# Mutating a minibinder against a GCN5-related N-acetyltransferase

The target is a GCN5-related N-acetyltransferase from Pseudodesulfovibrio, and the binder is a 68-residue miniprotein. All structures and binding outcomes here are predicted, not measured.

Target sequence: MSTPYTRSATEDDVFAMEQIMRDAFENSYAHFMPEQYVRAWFDTNQAQKSVRVGLGRAGVTEIMGRVVGFVMYLDNTITQLWVDPKYTRKGAGRALVEWIEGEYRTKGYPTITLYCYEANRDALEFYKKLRFRRASTFQSQDVQGGPVPVYTMLKMVSKFKNT

Starting design: MDVDFKAPLIIVVIMLMNYVARRLGGIKLTPDELKELFKIALNAQDDGREETQRKLEEFIEKVKRRAA

A model of the two together, with the target as the first chain:
């Protein structure tokens, strides 16, 4: 199997990143989020907005020259992490987290924070395997059909590079 | 409103939903109103605090008029 290669994102990656986010959102989030949220997400063009805002703080991973996933961050927080659903379980997600850990080590951040919906079982299992731990829970005051609870997850950044 | 617009979008959406729920005091939203609220929340980081506040106040008043 080809090894994932992770690098900083450029403008040439924008189309691939948007497609990955849309496909992954439909494959995953559309199954557990409220219908009205899913409709609003597509209607507001969140894939385009997210990529536009985060491109300067993003990494992409390639398998055989194809961009199959991306990660975005702000300060010590991963704000986006997406893998093409056709390329799961090929090491892309792990490669993206390792790339982010390297970025954080360089910047001097001792921890990585992210937020994950409680209902997103596959993502929670993935992050636990990569040594993230649940730190706290943030709940909506349900206004009717609001999002399910969100975990804050935390990982310590290694002082030494991993190989 | 007490919302950190610099937080990740997932958190901003939850906080904005909670703000509106408190302002509506138990008034239930129609499916169309709920979708509109999600749209306002999902645009909040692009729109900024002032514009988001304006949209939310207009939305809240519209819902209250419907429920009156």
């Amino acid at each position: 199997m080809s090894t994932p290669y992770t690098r900083s994102a450029t403008e040439d990656d924008v189309f691939a990143m948007e497609q990955i986010m849309r496909d992954a959102f439909e494959n995953s989030y559309a199954h557990f989020m409220p219908e009205q949220y899913v409709r609003a997400w597509f209607d507001t063009n969140q894939a385009q907005k997210s990529v536009r805002v985060g491109l300067g703080r993003a990494g992409v991973t390639e398998i055989m020259g194809r961009v199959v996933g991306f990660v975005m961050y702000l300060d010590n927080t991963i704000t986006q992490l997406w893998v093409d659903p056709k390329y799961t379980r090929k090491g892309a997600g792990r490669a993206l987290v390792e790339w982010i850990e390297g970025e954080y080590r360089t910047k001097g951040y001792p921890t990585i924070t992210l937020y994950c919906y409680e209902a997103n079982r596959d993502a929670l299992e993935f992050y636990k395997k990569l040594r993230f731990r649940r730190a706290s829970t943030f709940q909506s005051q349900d206004v009717q059909g609001g999002p399910v609870p969100v975990y804050t997850m935390l990982k310590m950044v290694s002082k030494f590079k991993n190989t | 409103m007490d919302v950190d617009f610099k937080a990740p979008l997932i958190i901003v959406v939850i906080m904005l939903m909670n703000y509106v729920a408190r302002r509506l005091g138990g008034i239930k939203l129609t499916p169309d109103e709920l979708k509109e609220l999600f749209k306002i929340a999902l645009n909040a980081q692009d729109d900024g605090r002032e514009e988001t506040q304006r949209k939310l106040e207009e939305f809240i008043e519209k819902v209250k008029r419907r429920a009156a």

The binder sits on two neighbouring surfaces. Its first helix lays I10, I11, I14 and M15 across target strands carrying Y115, Y117, F138 and V150, then continues along the target loop around V143. Its second helix meets a helical patch, with binder F38 and L42 against target Y37, and binder K35 and K39 forming salt bridges to target D43. This design is our initial lead, and every mutation is in the binder.

## Round 1: F38K

Binder F38, on the second helix, rests against target Q36, Y37 and P147. With F38K, the modelled complex seems far more loosely bound. No reliable pose emerges, but the likely problem is a charge placed where a ring covered largely nonpolar surface.

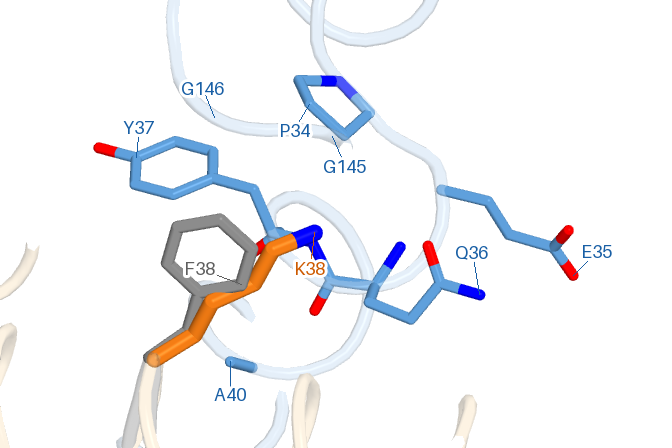
F38K laid onto the earlier pose near target Q36 and Y37, with the old side chain gray, the new one orange and target residues blue. Each close-up shows one of several predicted models, with close polar atoms joined by dashes; the text follows the consensus of the predictions, so the two can differ.

## Round 2: I10F+N43D

Binder I10 lies on target Y115, Y117 and V150, while binder N43, on the second helix, touches target T44 and hydrogen-bonds to K49. Owing to I10F+N43D, the complex is predicted to weaken sharply. F10 keeps the same partners and binder D43 forms a salt bridge with target K49, but binder K39 loses its bridge and binder F38 leaves target P147. The larger ring may shift the binder, though neither mutation is tested alone.

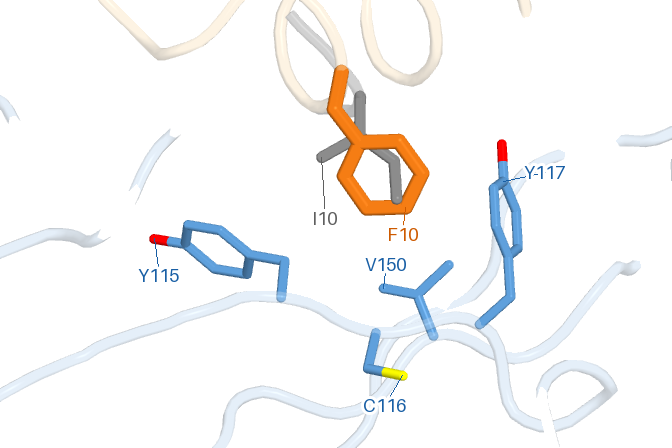
I10F beside target Y115, Y117 and V150.

## Round 3: I11F

Binder I11, on the first helix, sits against target Y115 and F138. The I11F variant loses much of its predicted affinity. It cannot be placed with confidence; I suspect there is too little room for another ring between those aromatics.

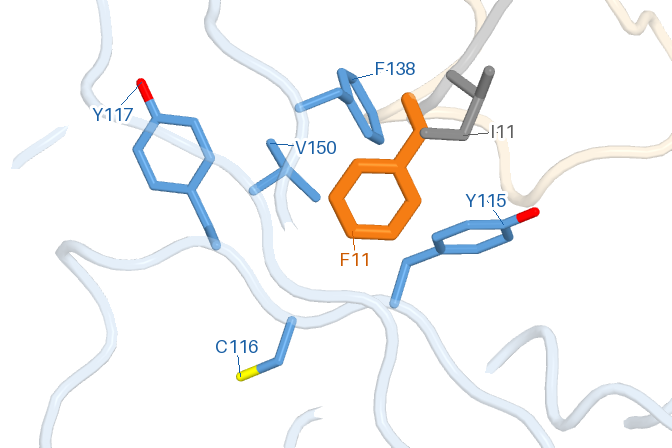
I11F with target Y115 and F138.

## Round 4: K39R

Binder K39 runs past target A40 and T44 and pairs with D43. With K39R, the modelled complex seems about as tightly bound, and the current lead stays. Arginine keeps target A40 and T44 but drops the salt bridge, while new contacts appear elsewhere. Either they compensate or that bridge contributes little.

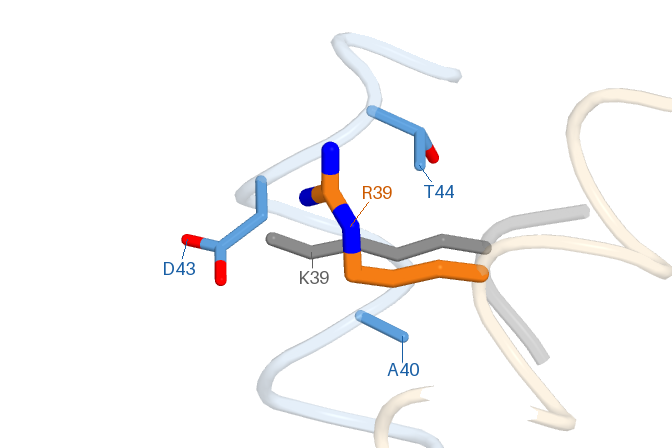
K39R near target A40, D43 and T44.

## Round 5: I14P+L29K

Binder I14 nestles among target F138, S140, P147 and V150, and the backbone of binder loop residue L29 hydrogen-bonds to target Q144. Owing to I14P+L29K, the computed complex weakens greatly. P14 only grazes target Y117 and P147, K29 finds no stable partner, and contacts shift along the first helix. Proline may disturb that helix, but its effect cannot be separated from the loop change.

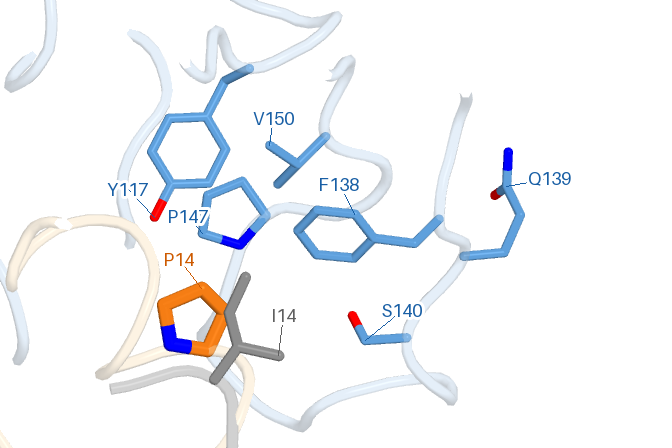
I14P among target F138, S140, P147 and V150.

## Round 6: L34F

Binder L34, on the second helix, touches target Q36. The L34F variant is predicted to lose substantial affinity. The ring additionally reaches target Y37, A40, V143 and Q144, yet binder I14 and F38 both come away from target P147. It may act as a wedge, gaining contacts at its neighbours' expense.

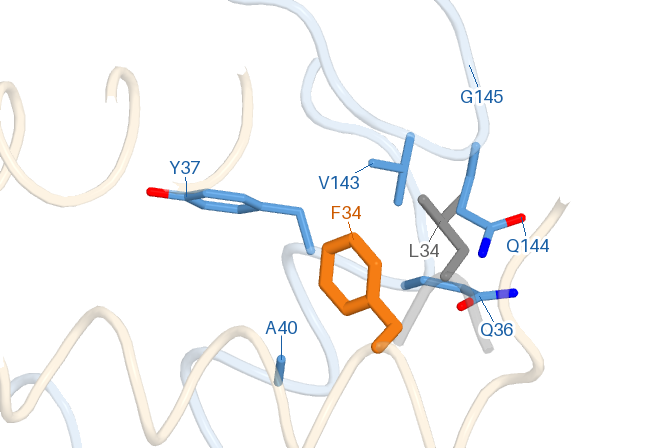
L34F amid target Q36, Y37, V143 and Q144.

## Round 7: I10T+F38M

Binder I10 covers target Y115, Y117 and V150, and binder F38 meets target Q36, Y37 and P147. With I10T+F38M, the predicted complex seems much more loosely bound. T10 lets go of target Y115, and M38 retains only target Y37. Both patches lose packing, so either mutation could be responsible.

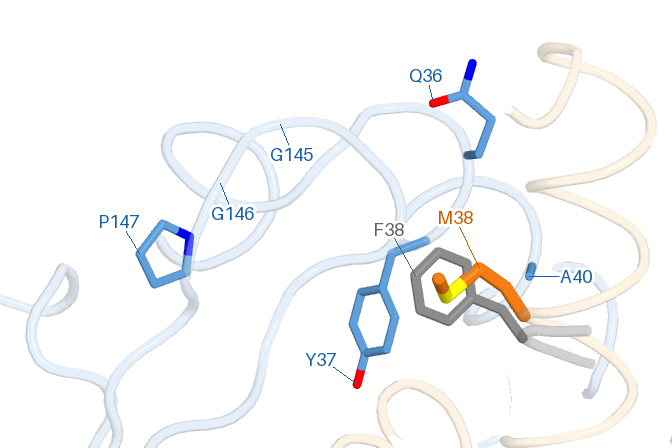
F38M near target Q36, Y37 and P147.

## Round 8: P8L

Binder P8, in the loop before the first helix, leans on target Y115. Owing to P8L, the complex is expected to weaken severely. There is no dependable pose to inspect. Proline's constrained backbone may shape the entry into the helix in a way leucine cannot.

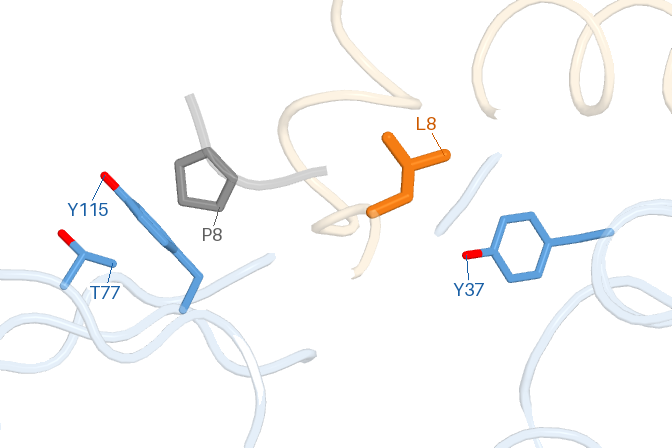
P8L laid onto the earlier pose, with target Y37, T77 and Y115.

## Round 9: L34M

Binder L34, next to target Q36, now becomes methionine. The L34M variant roughly keeps its predicted affinity and is not carried forward. M34 adds target V143 and Q144, while binder I14 loses target P147 and binder K39 loses its salt bridge. A flexible chain apparently fits here more easily than a rigid ring.

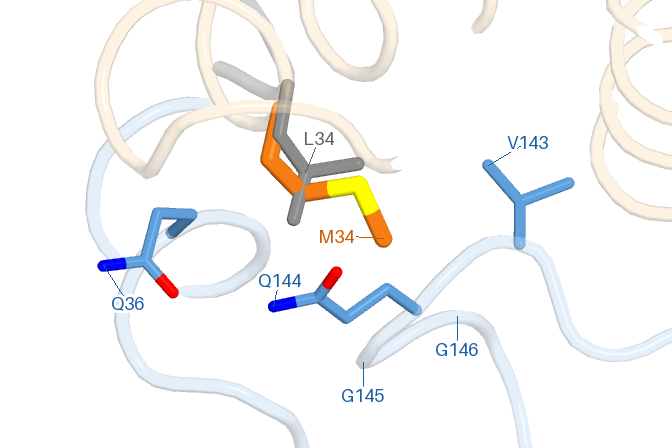
L34M with target Q36, V143 and Q144.

## Round 10: I14P+L42F

Binder I14 contacts target F138, S140, P147 and V150. Binder L42 sits against target Y37, A40, W41 and Q46, with a backbone hydrogen bond to the last. With I14P+L42F, the modelled complex seems more tightly bound, and this becomes the current lead.

F42 preserves leucine's contacts and adds target T44, while P14 retains only target F138. Binder I10 gains target C116, binder I11 loses target F138, and binder K39 loses target D43. Fuller packing by F42 is the tempting explanation, but neither mutation is isolated. Proline at 14 is evidently tolerable in this pairing, despite round 5.

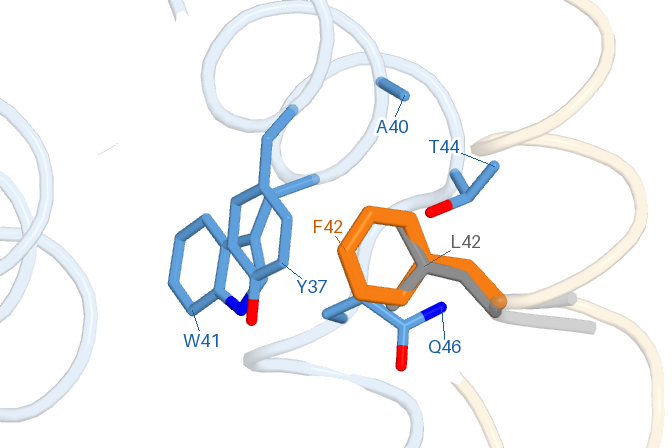
L42F against target Y37, A40, W41, T44 and Q46.

## Round 11: K39L

In the current lead, binder K39 lies along target A40 and T44. Owing to K39L, the predicted complex weakens. Leucine holds target A40 but misses T44. Since arginine was tolerated earlier, this position probably suits a long side chain with a charged tip, even without a salt bridge.

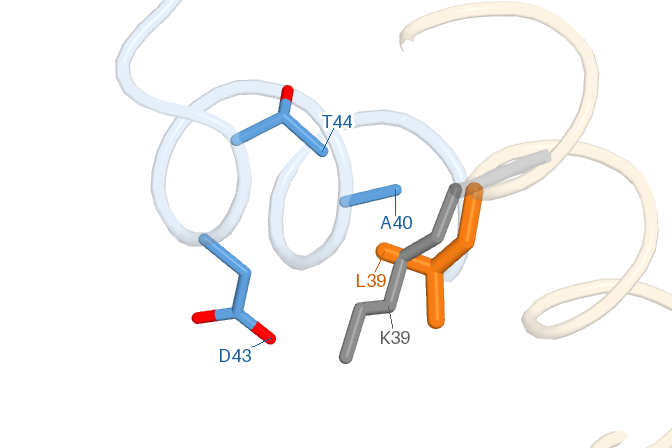
K39L beside target A40, D43 and T44.

## Round 12: K35R

Binder K35 touches target Q36 and R39 and forms a salt bridge with D43. The K35R variant keeps about the same computed affinity, leaving the current lead in place. R35 adds target A40 but gives up the bridge and brings its charge near target R39. Binder K39 regains target D43, so gains and losses plausibly cancel.

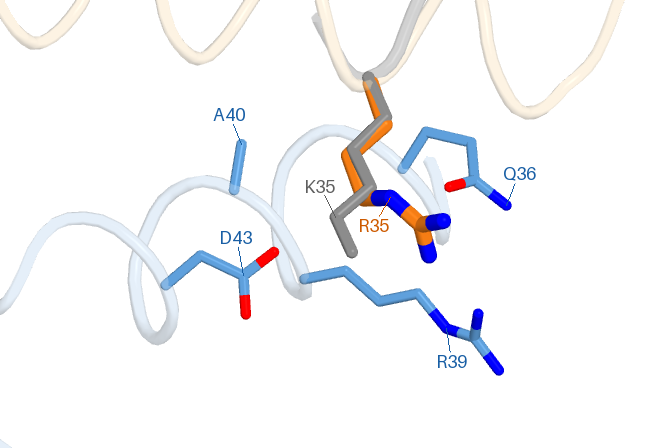
K35R near target Q36, R39, A40 and D43.

## Round 13: L9E+F42K

Binder L9, on the first helix, only brushes target Q46, whereas binder F42 is seated among target Y37, A40, W41, T44 and Q46. With L9E+F42K, the modelled complex seems far more loosely bound. Its arrangement is uncertain. Lysine in that aromatic site is my first suspect, although the glutamate may contribute.

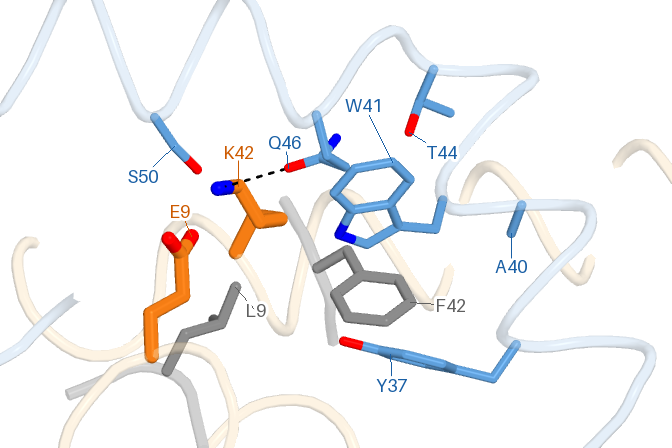
F42K and L9E, with target Y37, W41, T44 and Q46.

## Round 14: F38Y

Binder F38 now rests on target Q36 and Y37. After F38Y, the complex is predicted to hold much as before, and the current lead keeps phenylalanine. Tyrosine has the same partners, suggesting that the ring does the work and the hydroxyl is simply accommodated.

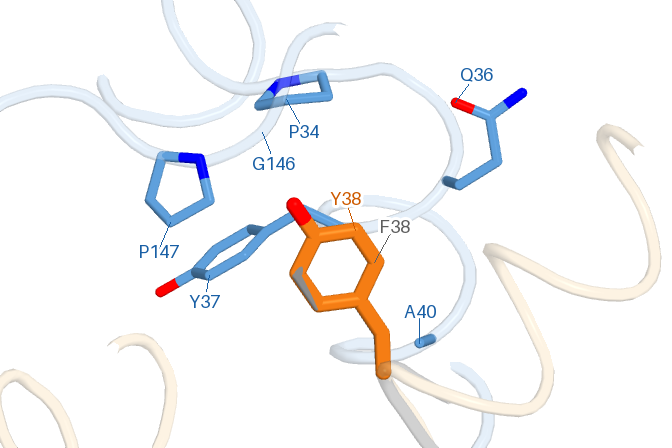
F38Y against target Q36 and Y37.

## Round 15: K35Y

Binder K35 still lies beside target Q36 and R39, paired with D43. The K35Y variant gains predicted affinity and becomes the current lead. Tyrosine spreads over target Q36, R39, A40 and D43 and hydrogen-bonds to that aspartate. It probably benefits from combining broad packing with a polar link, without putting positive charge beside target R39 as lysine and arginine do.

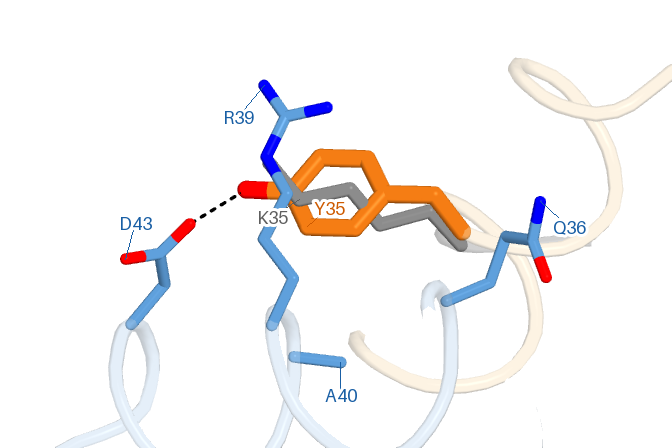
K35Y with target Q36, R39, A40 and D43.

## Round 16: P8N+F38Q

Binder P8 touches target Y115, and binder F38 touches target Q36 and Y37. With P8N+F38Q, the computed complex seems much more loosely bound. N8 moves to target T79, Q38 contacts target Y37 and A40, and binder M15 leaves target F138. Earlier rounds suggest that losing either the proline or the aromatic ring could be costly.

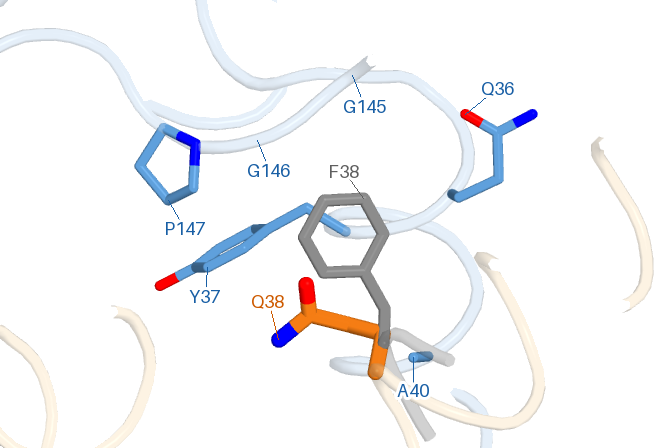
F38Q near target Q36, Y37 and A40.

## What this target wants from a binder

The best design by predicted binding carries I14P+K35Y+L42F, and its interface is modelled with confidence.

Final design: MDVDFKAPLIIVVPMLMNYVARRLGGIKLTPDELYELFKIAFNAQDDGREETQRKLEEFIEKVKRRAA

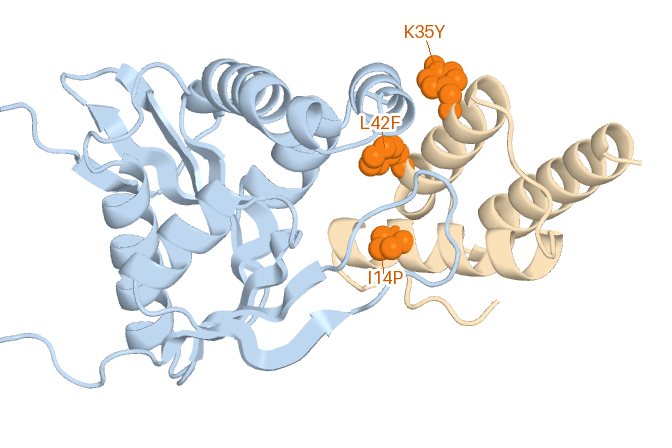
The whole final complex, with the target pale blue, the binder pale orange and the side chains changed by I14P+K35Y+L42F as orange spheres.

On the target's helical patch, the predictions favor an aromatic binder face: tyrosine at 35 reaching target D43, phenylalanine or tyrosine at 38 against target Y37, and phenylalanine at 42 beside target W41. The evidence for F42 comes only together with P14. Binder position 39 does best with lysine or arginine, and position 34 with leucine or methionine.

On the target's strands, the predictions favor keeping binder P8, I10 and I11 against target Y115. The final model also retains hydrogen bonds from binder N18 to the backbone of target Q141, from the binder L29 backbone to target Q144, and from binder N43 to target K49, though none is tested alone.

The predictions argue against charge at binder position 38 and probably 42, leucine at 8 or 39, and phenylalanine at 11, 34 and possibly 10. Extra contacts or a new salt bridge do not guarantee better predicted binding; added bulk seems to help only where the target has room for it.